# Side-chain swaps in a nanobody against phosphocarrier protein HPr

The target, phosphocarrier protein HPr: MASKTITMTNPTGLHTRPGGVFVAKAKEFESKVEVENEGKKVNGKSLLKLLSIGIKNGSEVTVHAEGPDADQAVEVLGELLATIRD

The starting nanobody, numbered sequentially along its chain: QVQLVESGGGMVQPGGSLRLSCAASGFTSDNDVMSWVRRAPGKGPEWVSDINSAVGKKWYADSVKGRFTISRDNAKNTLYLQMNSLKPEDTALYYCARIEEVDGEPSTHWGQGTQVTVSS

Modelled complex:
Amino acid sequence: MASKTITMTNPTGLHTRPGGVFVAKAKEFESKVEVENEGKKVNGKSLLKLLSIGIKNGSEVTVHAEGPDADQAVEVLGELLATIRD
Amino acid sequence: QVQLVESGGGMVQPGGSLRLSCAASGFTSDNDVMSWVRRAPGKGPEWVSDINSAVGKKWYADSVKGRFTISRDNAKNTLYLQMNSLKPEDTALYYCARIEEVDGEPSTHWGQGTQVTVSS
Repeated sequence: MASKTITMTNPTGLHTRPGGVFVAKAKEFESKVEVENEGKKVNGKSLLKLLSIGIKNGSEVTVHAEGPDADQAVEVLGELLATIRD
Repeated sequence: QVQLVESGGGMVQPGGSLRLSCAASGFTSDNDVMSWVRRAPGKGPEWVSDINSAVGKKWYADSVKGRFTISRDNAKNTLYLQMNSLKPEDTALYYCARIEEVDGEPSTHWGQGTQVTVSS
């Protein structure tokens, strides 16, 4: 089990387009990926679930991963969330 | 069969207001995201706003924040966009879109659009 916490800096937050980019990248990892915002943890490989937790500019978001590539998954996906733009 | 029908477009002077509607039908899931996307003459699509149906979370493009409000009436299965303080730059064909997941894969349905023209 690995995790990484980042601050969301995209001014428009994690809406449909950046959410889609994240999900596509998350699906490249074998590990189970979850994303947590405001105490709510959802499947990070599901676009609709990811959008349901309301990640906005300034949100502190935690990426969780469990599996053979978990350490790489949280580093890559965390960096993606921290740097993604429209 | 999913159907999205936009209405409420028209001509308005700068500073005016319009309310767009999108009547949605043909789906059974209430876990989706609905969006407004606009296309100005000669331009590619520009995302305007999203609303998550389950919890009502809303997102806006910077260019419309404070002027536009997205909302949804779940009982009528209708999406709205209240547009205030309209500018000539808001002139575009406005599309409603619905994103759902089928077997874990996102699928998007689009309406035909409603024209908004902001002109002196």

All structures and outcomes were computed rather than measured, with each effect resting on a score for the predicted interface.

## Trial 1: P106T

The CDR3 swap P106T scored about level with the starting design, which remained the parent sequence. Proline and threonine alike only grazed the target's Leu47. Elsewhere, the binder's Glu105 lost its salt bridge to target Lys27, binder Lys57 came near the like charge of target Lys40, and binder Lys58 gained a backbone hydrogen bond to target Lys56. These shifts may have offset one another, or may each have mattered little.

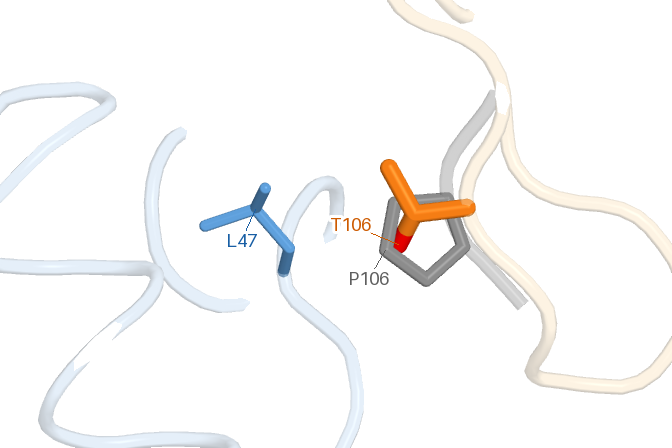
The P106T swap beside target Leu47, with the old side chain in gray, the new one in orange and the target in blue. Only one of the repeated predictions is pictured each time, with dashes for its possible hydrogen bonds; the description keeps to bonds found in a majority of the models.

## Trial 2: W59Q

W59Q, in CDR2, was predicted to be harmful. The binder's Trp59 had rested against Leu14 and His15 in a target loop and Leu51 in a helix. The glutamine variant could not be placed reliably, so its contacts were unknown. A smaller, polar side chain probably could not replace a broad ring that spanned two parts of the target.

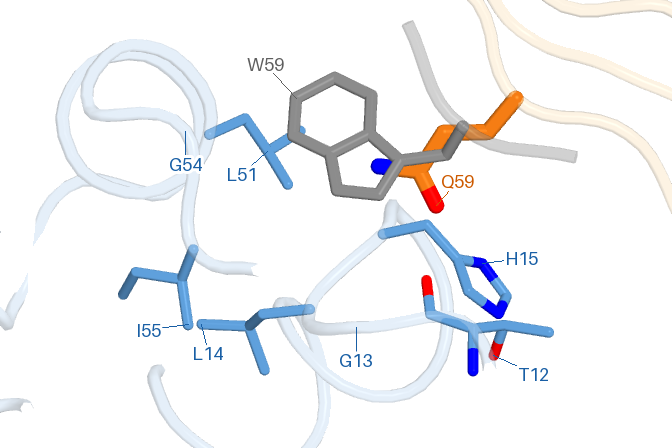
W59Q with nearby target residues, including Leu14, His15 and Leu51.

## Trial 3: I99F

With I99F in CDR3, the design scored below the parent sequence. Ile99 had packed against the target's helical Thr16, and no dependable binding geometry emerged for Phe99. Both side chains are hydrophobic, so the size or shape of the rigid ring was the likelier problem.

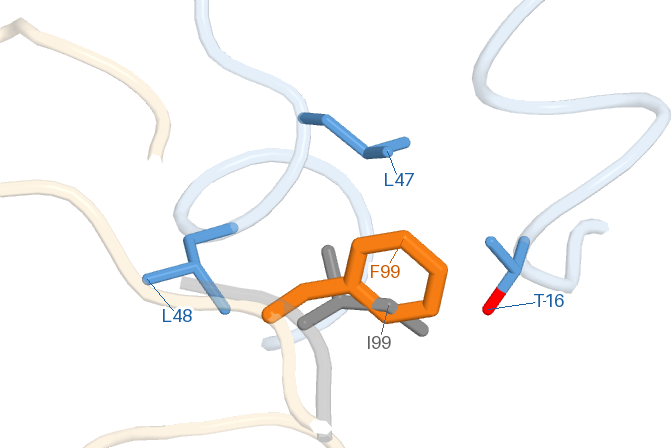
I99F alongside target Thr16, Leu47 and Leu48.

## Trial 4: D50N and V55S

The CDR2 pair D50N and V55S was inferior by the score. In the parent sequence, Asp50 hydrogen-bonded to both the backbone and the side chain of target Thr16, while Val55 lay against target Ser52. The variant's position on the target was uncertain. It had given up a charged hydrogen-bond acceptor and a small hydrophobic group together, and this trial alone could not separate their effects.

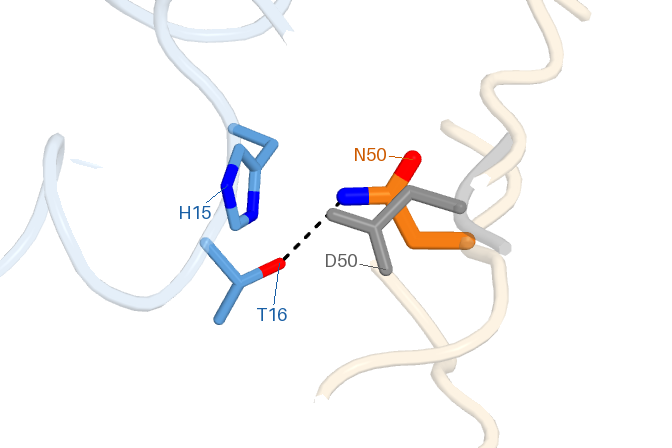
The D50N swap with target His15 and Thr16.

## Trial 5: D50N

D50N by itself also scored below the parent sequence, so V55S was not needed to produce a loss. Again the modelled complex was too uncertain to read. Asparagine is nearly the same size as aspartate, but it is neutral and trades one accepting oxygen for a donating amide group. The paired hydrogen bonds to target Thr16 plausibly depended on having a carboxylate.

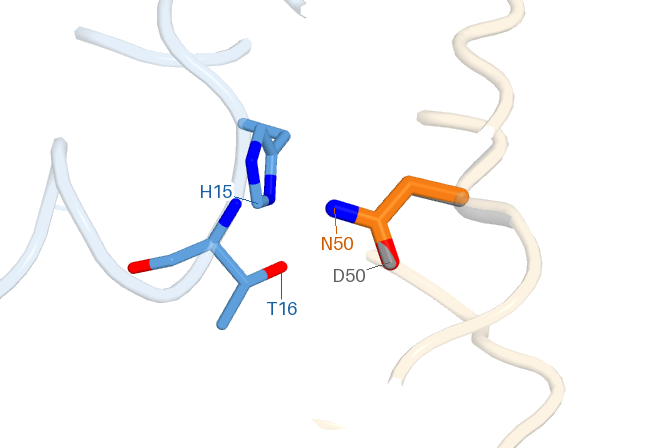
D50N laid onto the parent sequence's pose, next to target His15 and Thr16.

## Trial 6: E100Y

The CDR3 swap E100Y was predicted to be harmless but no help, and it was not kept. Glu100 had made only glancing contact with target Leu48, which may explain why losing its charge mattered little. The tyrosine variant had no trustworthy placement, leaving the ring's role open.

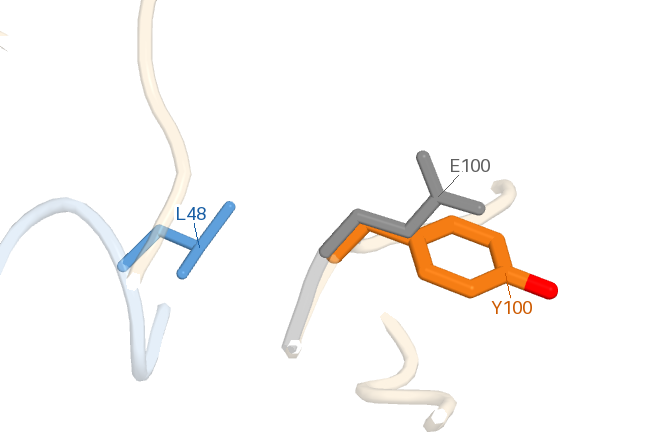
E100Y beside target Leu48.

## Trial 7: V33L

V33L, in CDR1, proved inferior to the parent sequence by the score. Val33 had nestled against the target's Leu48 and Leu51, a hydrophobic patch on a helix. Leucine preserved that chemistry but reached farther and branched differently, so it may have crowded a snug site. No reliable structure of the variant was available to confirm this.

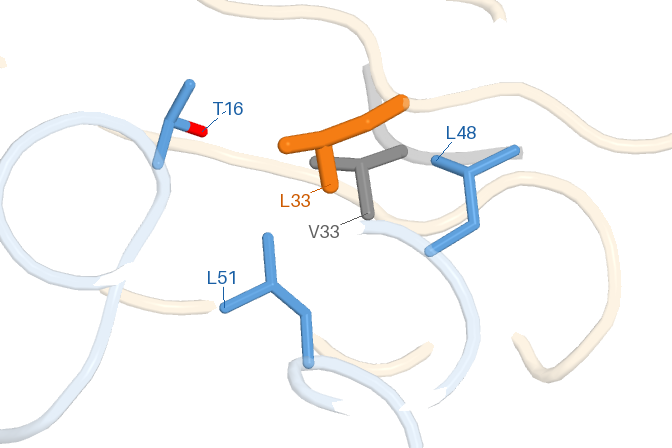
V33L among target Thr16, Leu48 and Leu51.

## Trial 8: D50Q and W59I

Combining D50Q and W59I in CDR2 was predicted to be harmful. The swaps removed the carboxylate that bonded to target Thr16 and the ring that covered target Leu14, His15 and Leu51, and the prediction did not settle on a convincing complex. Glutamine is longer than aspartate and uncharged, while isoleucine offers much less surface than tryptophan. Either change could have caused the drop.

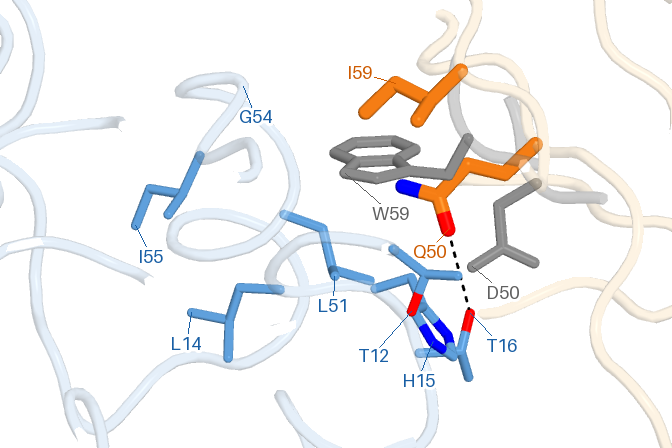
W59I and D50Q with target residues including Leu14, His15, Thr16 and Leu51.

## Trial 9: V33I and I99F

The variant carrying V33I in CDR1 and I99F in CDR3 scored below the parent sequence. Both swaps added bulk, one facing target Leu48 and Leu51 and the other facing target Thr16, and the new contacts could not be assigned with confidence. Since I99F had already been unfavorable alone, the result said little about isoleucine at position 33.

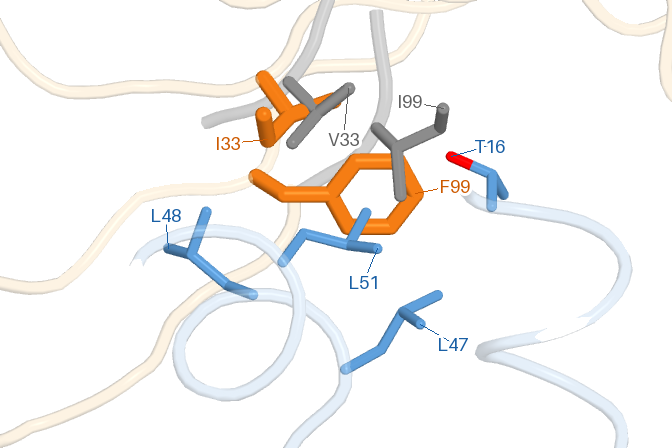
V33I and I99F with target Thr16, Leu47, Leu48 and Leu51.

## Trial 10: W59M and I99V

Together, W59M in CDR2 and I99V in CDR3 were inferior by the score. A flexible chain replaced the flat ring against target Leu14, His15 and Leu51, and the side chain facing target Thr16 lost a carbon. Reduced packing was a reasonable explanation, although the variant's placement was unreliable and neither swap was tested alone.

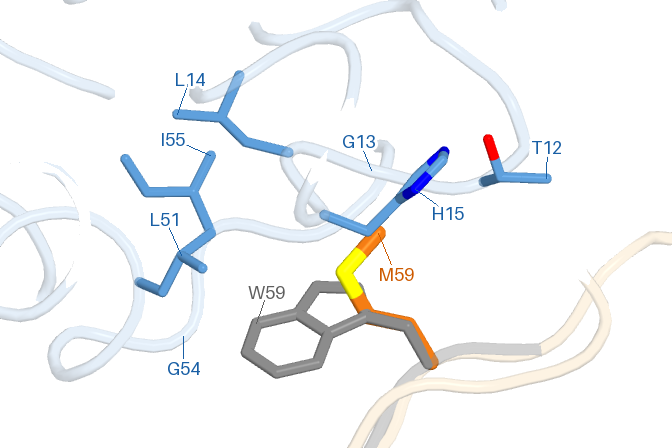
W59M superimposed on the parent sequence's pose, near target Leu14, His15 and Leu51.

## Trial 11: D50L

The single CDR2 swap D50L was predicted to be harmful. Leucine's side chain cannot make the hydrogen bonds that Asp50 had formed with target Thr16, and no credible arrangement of the complex was found. Together with D50N, this suggested that the site needed aspartate's chemistry as well as a side chain of roughly its shape.

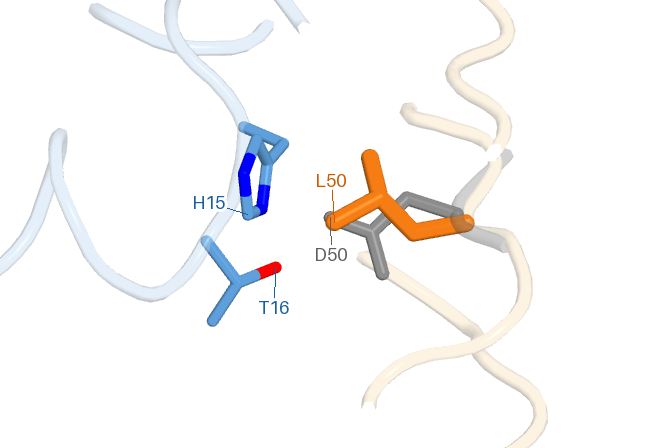
D50L overlaid on the parent sequence's pose, with target His15 and Thr16.

## Trial 12: K57L

K57L, in CDR2, scored far above the parent sequence. Lys57 had packed against Gly54 in a target loop, whereas Leu57 lightly brushed target Leu51, Ser52 and Gly54. Two hydrogen bonds to the target's backbone appeared nearby, from binder Asn52 to Leu51 and from binder Trp59 to Leu14.

Leucine's own light contacts hardly explained so large a gain. Replacing a long, charged side chain at the edge of a hydrophobic patch may have let the rest of CDR2 settle more favorably. The K57L design became the parent sequence.

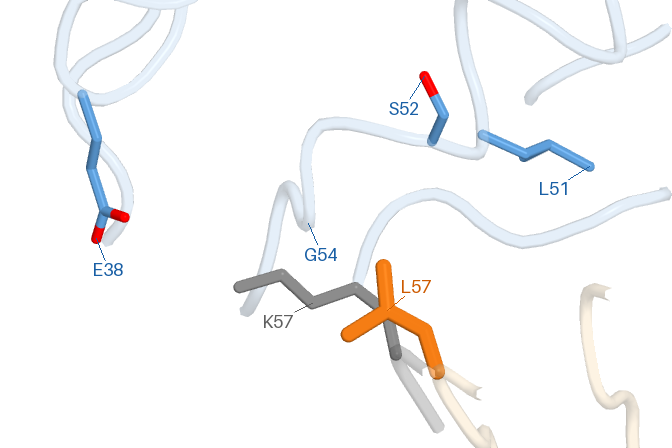
K57L with target Glu38, Leu51, Ser52 and Gly54.

## Trial 13: S35T

S35T, in CDR1, left the score essentially unchanged and was not carried forward. Ser35 had only skimmed target Thr16, and Thr35 made no consistent contact with the target. The binder's Pro106 also stopped packing against target Leu47, at no evident cost. Position 35 appeared to be peripheral to the interface.

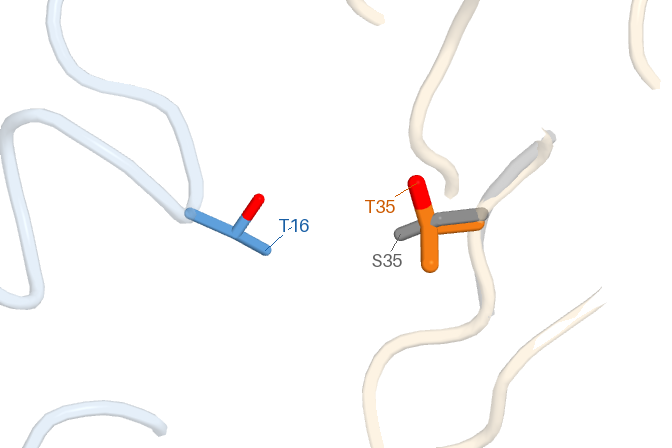
S35T next to target Thr16.

## Trial 14: N52L and L57I

The CDR2 swaps N52L and L57I were predicted to be harmless but brought no gain, so the parent sequence stayed. Binder Leu52 packed against target Leu51 and Ser52, in place of asparagine's hydrogen bond to the Leu51 backbone. Binder Ile57 also leaned on target Ser52, while Trp59 lost its bond to the backbone of target Leu14. The added packing may have roughly paid for the lost hydrogen bonds.

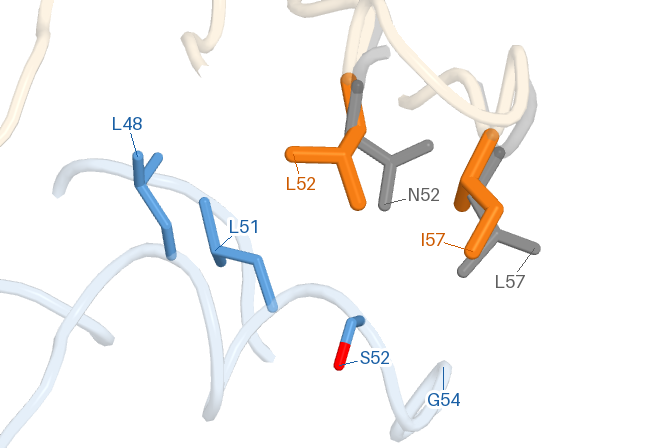
N52L and L57I facing target Leu48, Leu51, Ser52 and Gly54.

## Trial 15: D50L and N52M

D50L with N52M, both in CDR2, scored far below the parent sequence. Binder Leu50 lost the hydrogen bonds to target Thr16 and made only faint contact with that residue and His15. Binder Met52 packed against target Leu48, Leu51 and Ser52, and Val55 gained contact with that serine.

The binder's nearby tryptophans also changed partners. Framework Trp47 left target Thr12 and His15 for Thr16, and Trp59 moved its hydrogen bond from the backbone of target Leu14 to that of Thr12. D50L was the likelier cause of the drop, having been unfavorable alone, although a contribution from methionine could not be excluded.

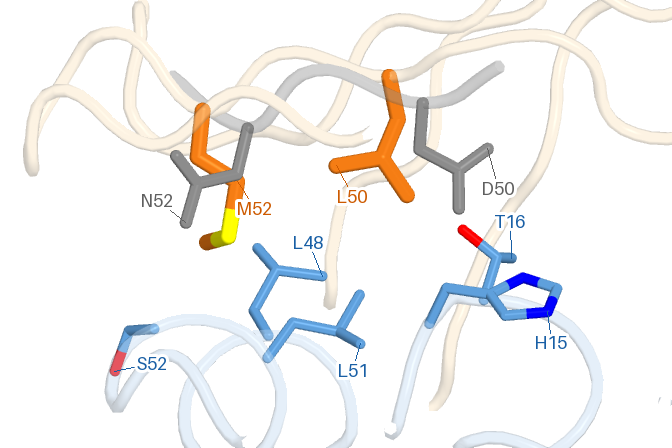
N52M and D50L with target His15, Thr16, Leu48, Leu51 and Ser52.

## Trial 16: P106Y

The CDR3 swap P106Y was superior by the score and joined K57L in the parent sequence. Tyr106 packed against target Leu47, as proline had. In CDR2, Val55 gained packing with target Ser52 and Leu57 with target Gly54. Meanwhile, binder Glu101 lost its packing against target Leu47 and its hydrogen bond to the Leu48 backbone.

This mixed exchange did not clearly account for the gain. An aromatic ring may have covered Leu47 more fully than proline did, or than the small threonine had in trial 1.

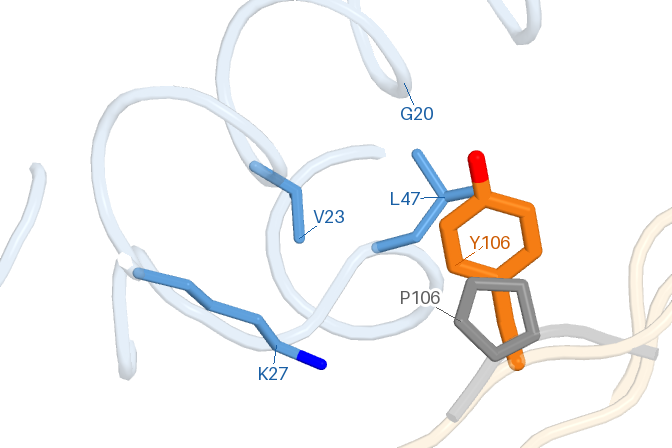
P106Y with target Gly20, Val23, Lys27 and Leu47.

## Trial 17: N52F and G104E

N52F in CDR2 and G104E in CDR3 were together predicted to be helpful, and both entered the parent sequence. Phe52 gave up asparagine's hydrogen bond and spread across target Leu48, Leu51 and Ser52. Glu104 kept the backbone hydrogen bond that glycine had made to target Lys27, added a hydrogen bond to Asn43 on a target strand, and lay against target Lys45, whose positive charge may have suited it.

Elsewhere, binder Glu101 recovered its lost contacts with target Leu47 and Leu48, and Trp47 reached target Arg17. Binder Val33 and Trp59 ceased packing against target Leu51, perhaps because the new ring now occupied that surface. Both swaps made new contacts, so neither could be given sole credit.

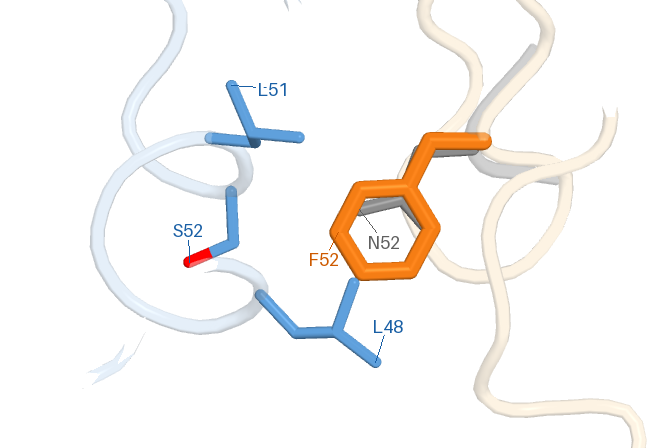
N52F facing target Leu48, Leu51 and Ser52.

## Trial 18: L57S

L57S, in CDR2, was far inferior by the score. Leu57 had packed against target Ser52 and Gly54, but serine scarcely reached Gly54. Binder Val55 lost its contact with target Ser52 and Trp59 its hydrogen bond to target Leu14, although Val33 regained target Leu51. Because serine is also uncharged, leucine's advantage over lysine probably involved hydrophobic bulk that supported its neighbors, beyond any benefit of removing a charge.

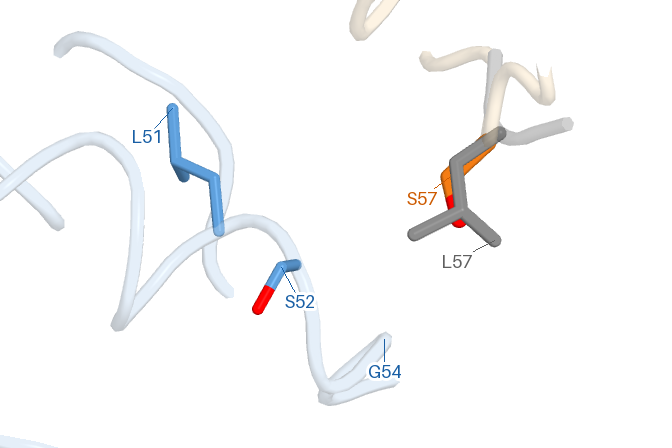
L57S near target Leu51, Ser52 and Gly54.

## Trial 19: F52T

The CDR2 swap F52T scored below the parent sequence and was dropped. Threonine held no stable contact where the ring had covered target Leu48, Leu51 and Ser52. Binder Val33 and Trp59 returned to target Leu51, but Val55 lost its packing with target Ser52, Leu57 its packing with target Gly54, and Trp59 its bond to target Leu14. A small polar residue seemed unable to fill this site, though that did not establish how much of trial 17's gain came from phenylalanine.

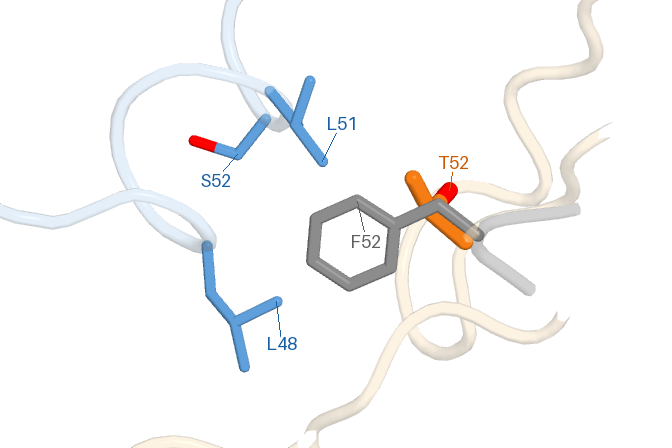
F52T beside target Leu48, Leu51 and Ser52.

## The design carrying N52F, K57L, G104E and P106Y

The best design overall came from trial 17. It scored far above the starting nanobody, and its interface was predicted with confidence.

Its sequence: QVQLVESGGGMVQPGGSLRLSCAASGFTSDNDVMSWVRRAPGKGPEWVSDIFSAVGLKWYADSVKGRFTISRDNAKNTLYLQMNSLKPEDTALYYCARIEEVDEEYSTHWGQGTQVTVSS

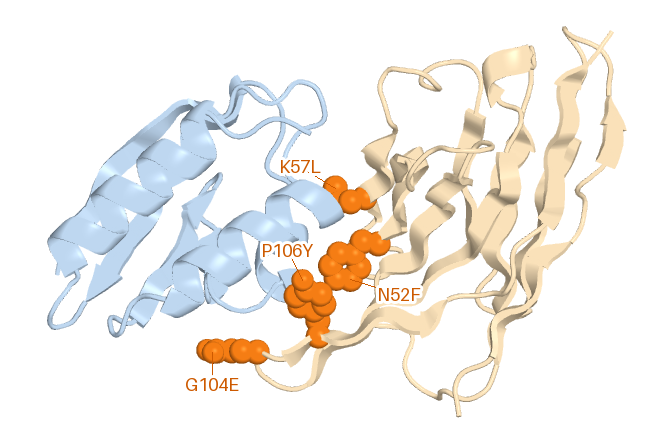
The whole final complex, with the target in pale blue, the binder in pale orange and the side chains that differ from the start as orange spheres.

## What the predictions favored against HPr

Around the target's Thr12 to Arg17, the predictions favored keeping the original binder residues. Asp50 supplied a short carboxylate for hydrogen bonds to Thr16, with Ile99 and Val33 packed against the same threonine. Trp59 covered Leu14 and His15 and bonded to the Leu14 backbone. Trp47 lay against Thr12, His15 and Arg17, though it was never varied.

Along the target's Leu47 to Gly54, they favored substantial hydrophobic or aromatic side chains: binder Phe52 over Leu48, Leu51 and Ser52, Leu57 against Ser52 and Gly54, and Tyr106 against Leu47. Acidic CDR3 residues completed the modelled interface. Glu101 bonded to target Ser46 and the backbone of Leu47 and Leu48, Glu104 reached target Asn43 and Lys45, and Glu105 paired with target Lys27. Support for these was less direct, since Glu101 and Glu105 were never swapped and Glu104 arrived together with Phe52.

The predictions argued against neutral replacements for Asp50, smaller side chains in place of Trp59, and extra bulk such as leucine at position 33 or phenylalanine at 99. They also disfavored threonine at 52 and lysine or serine at 57. Overall, they favored adding hydrophobic cover near the target's leucine-rich helix while leaving the hydrogen bonds and close fit around Thr16 intact.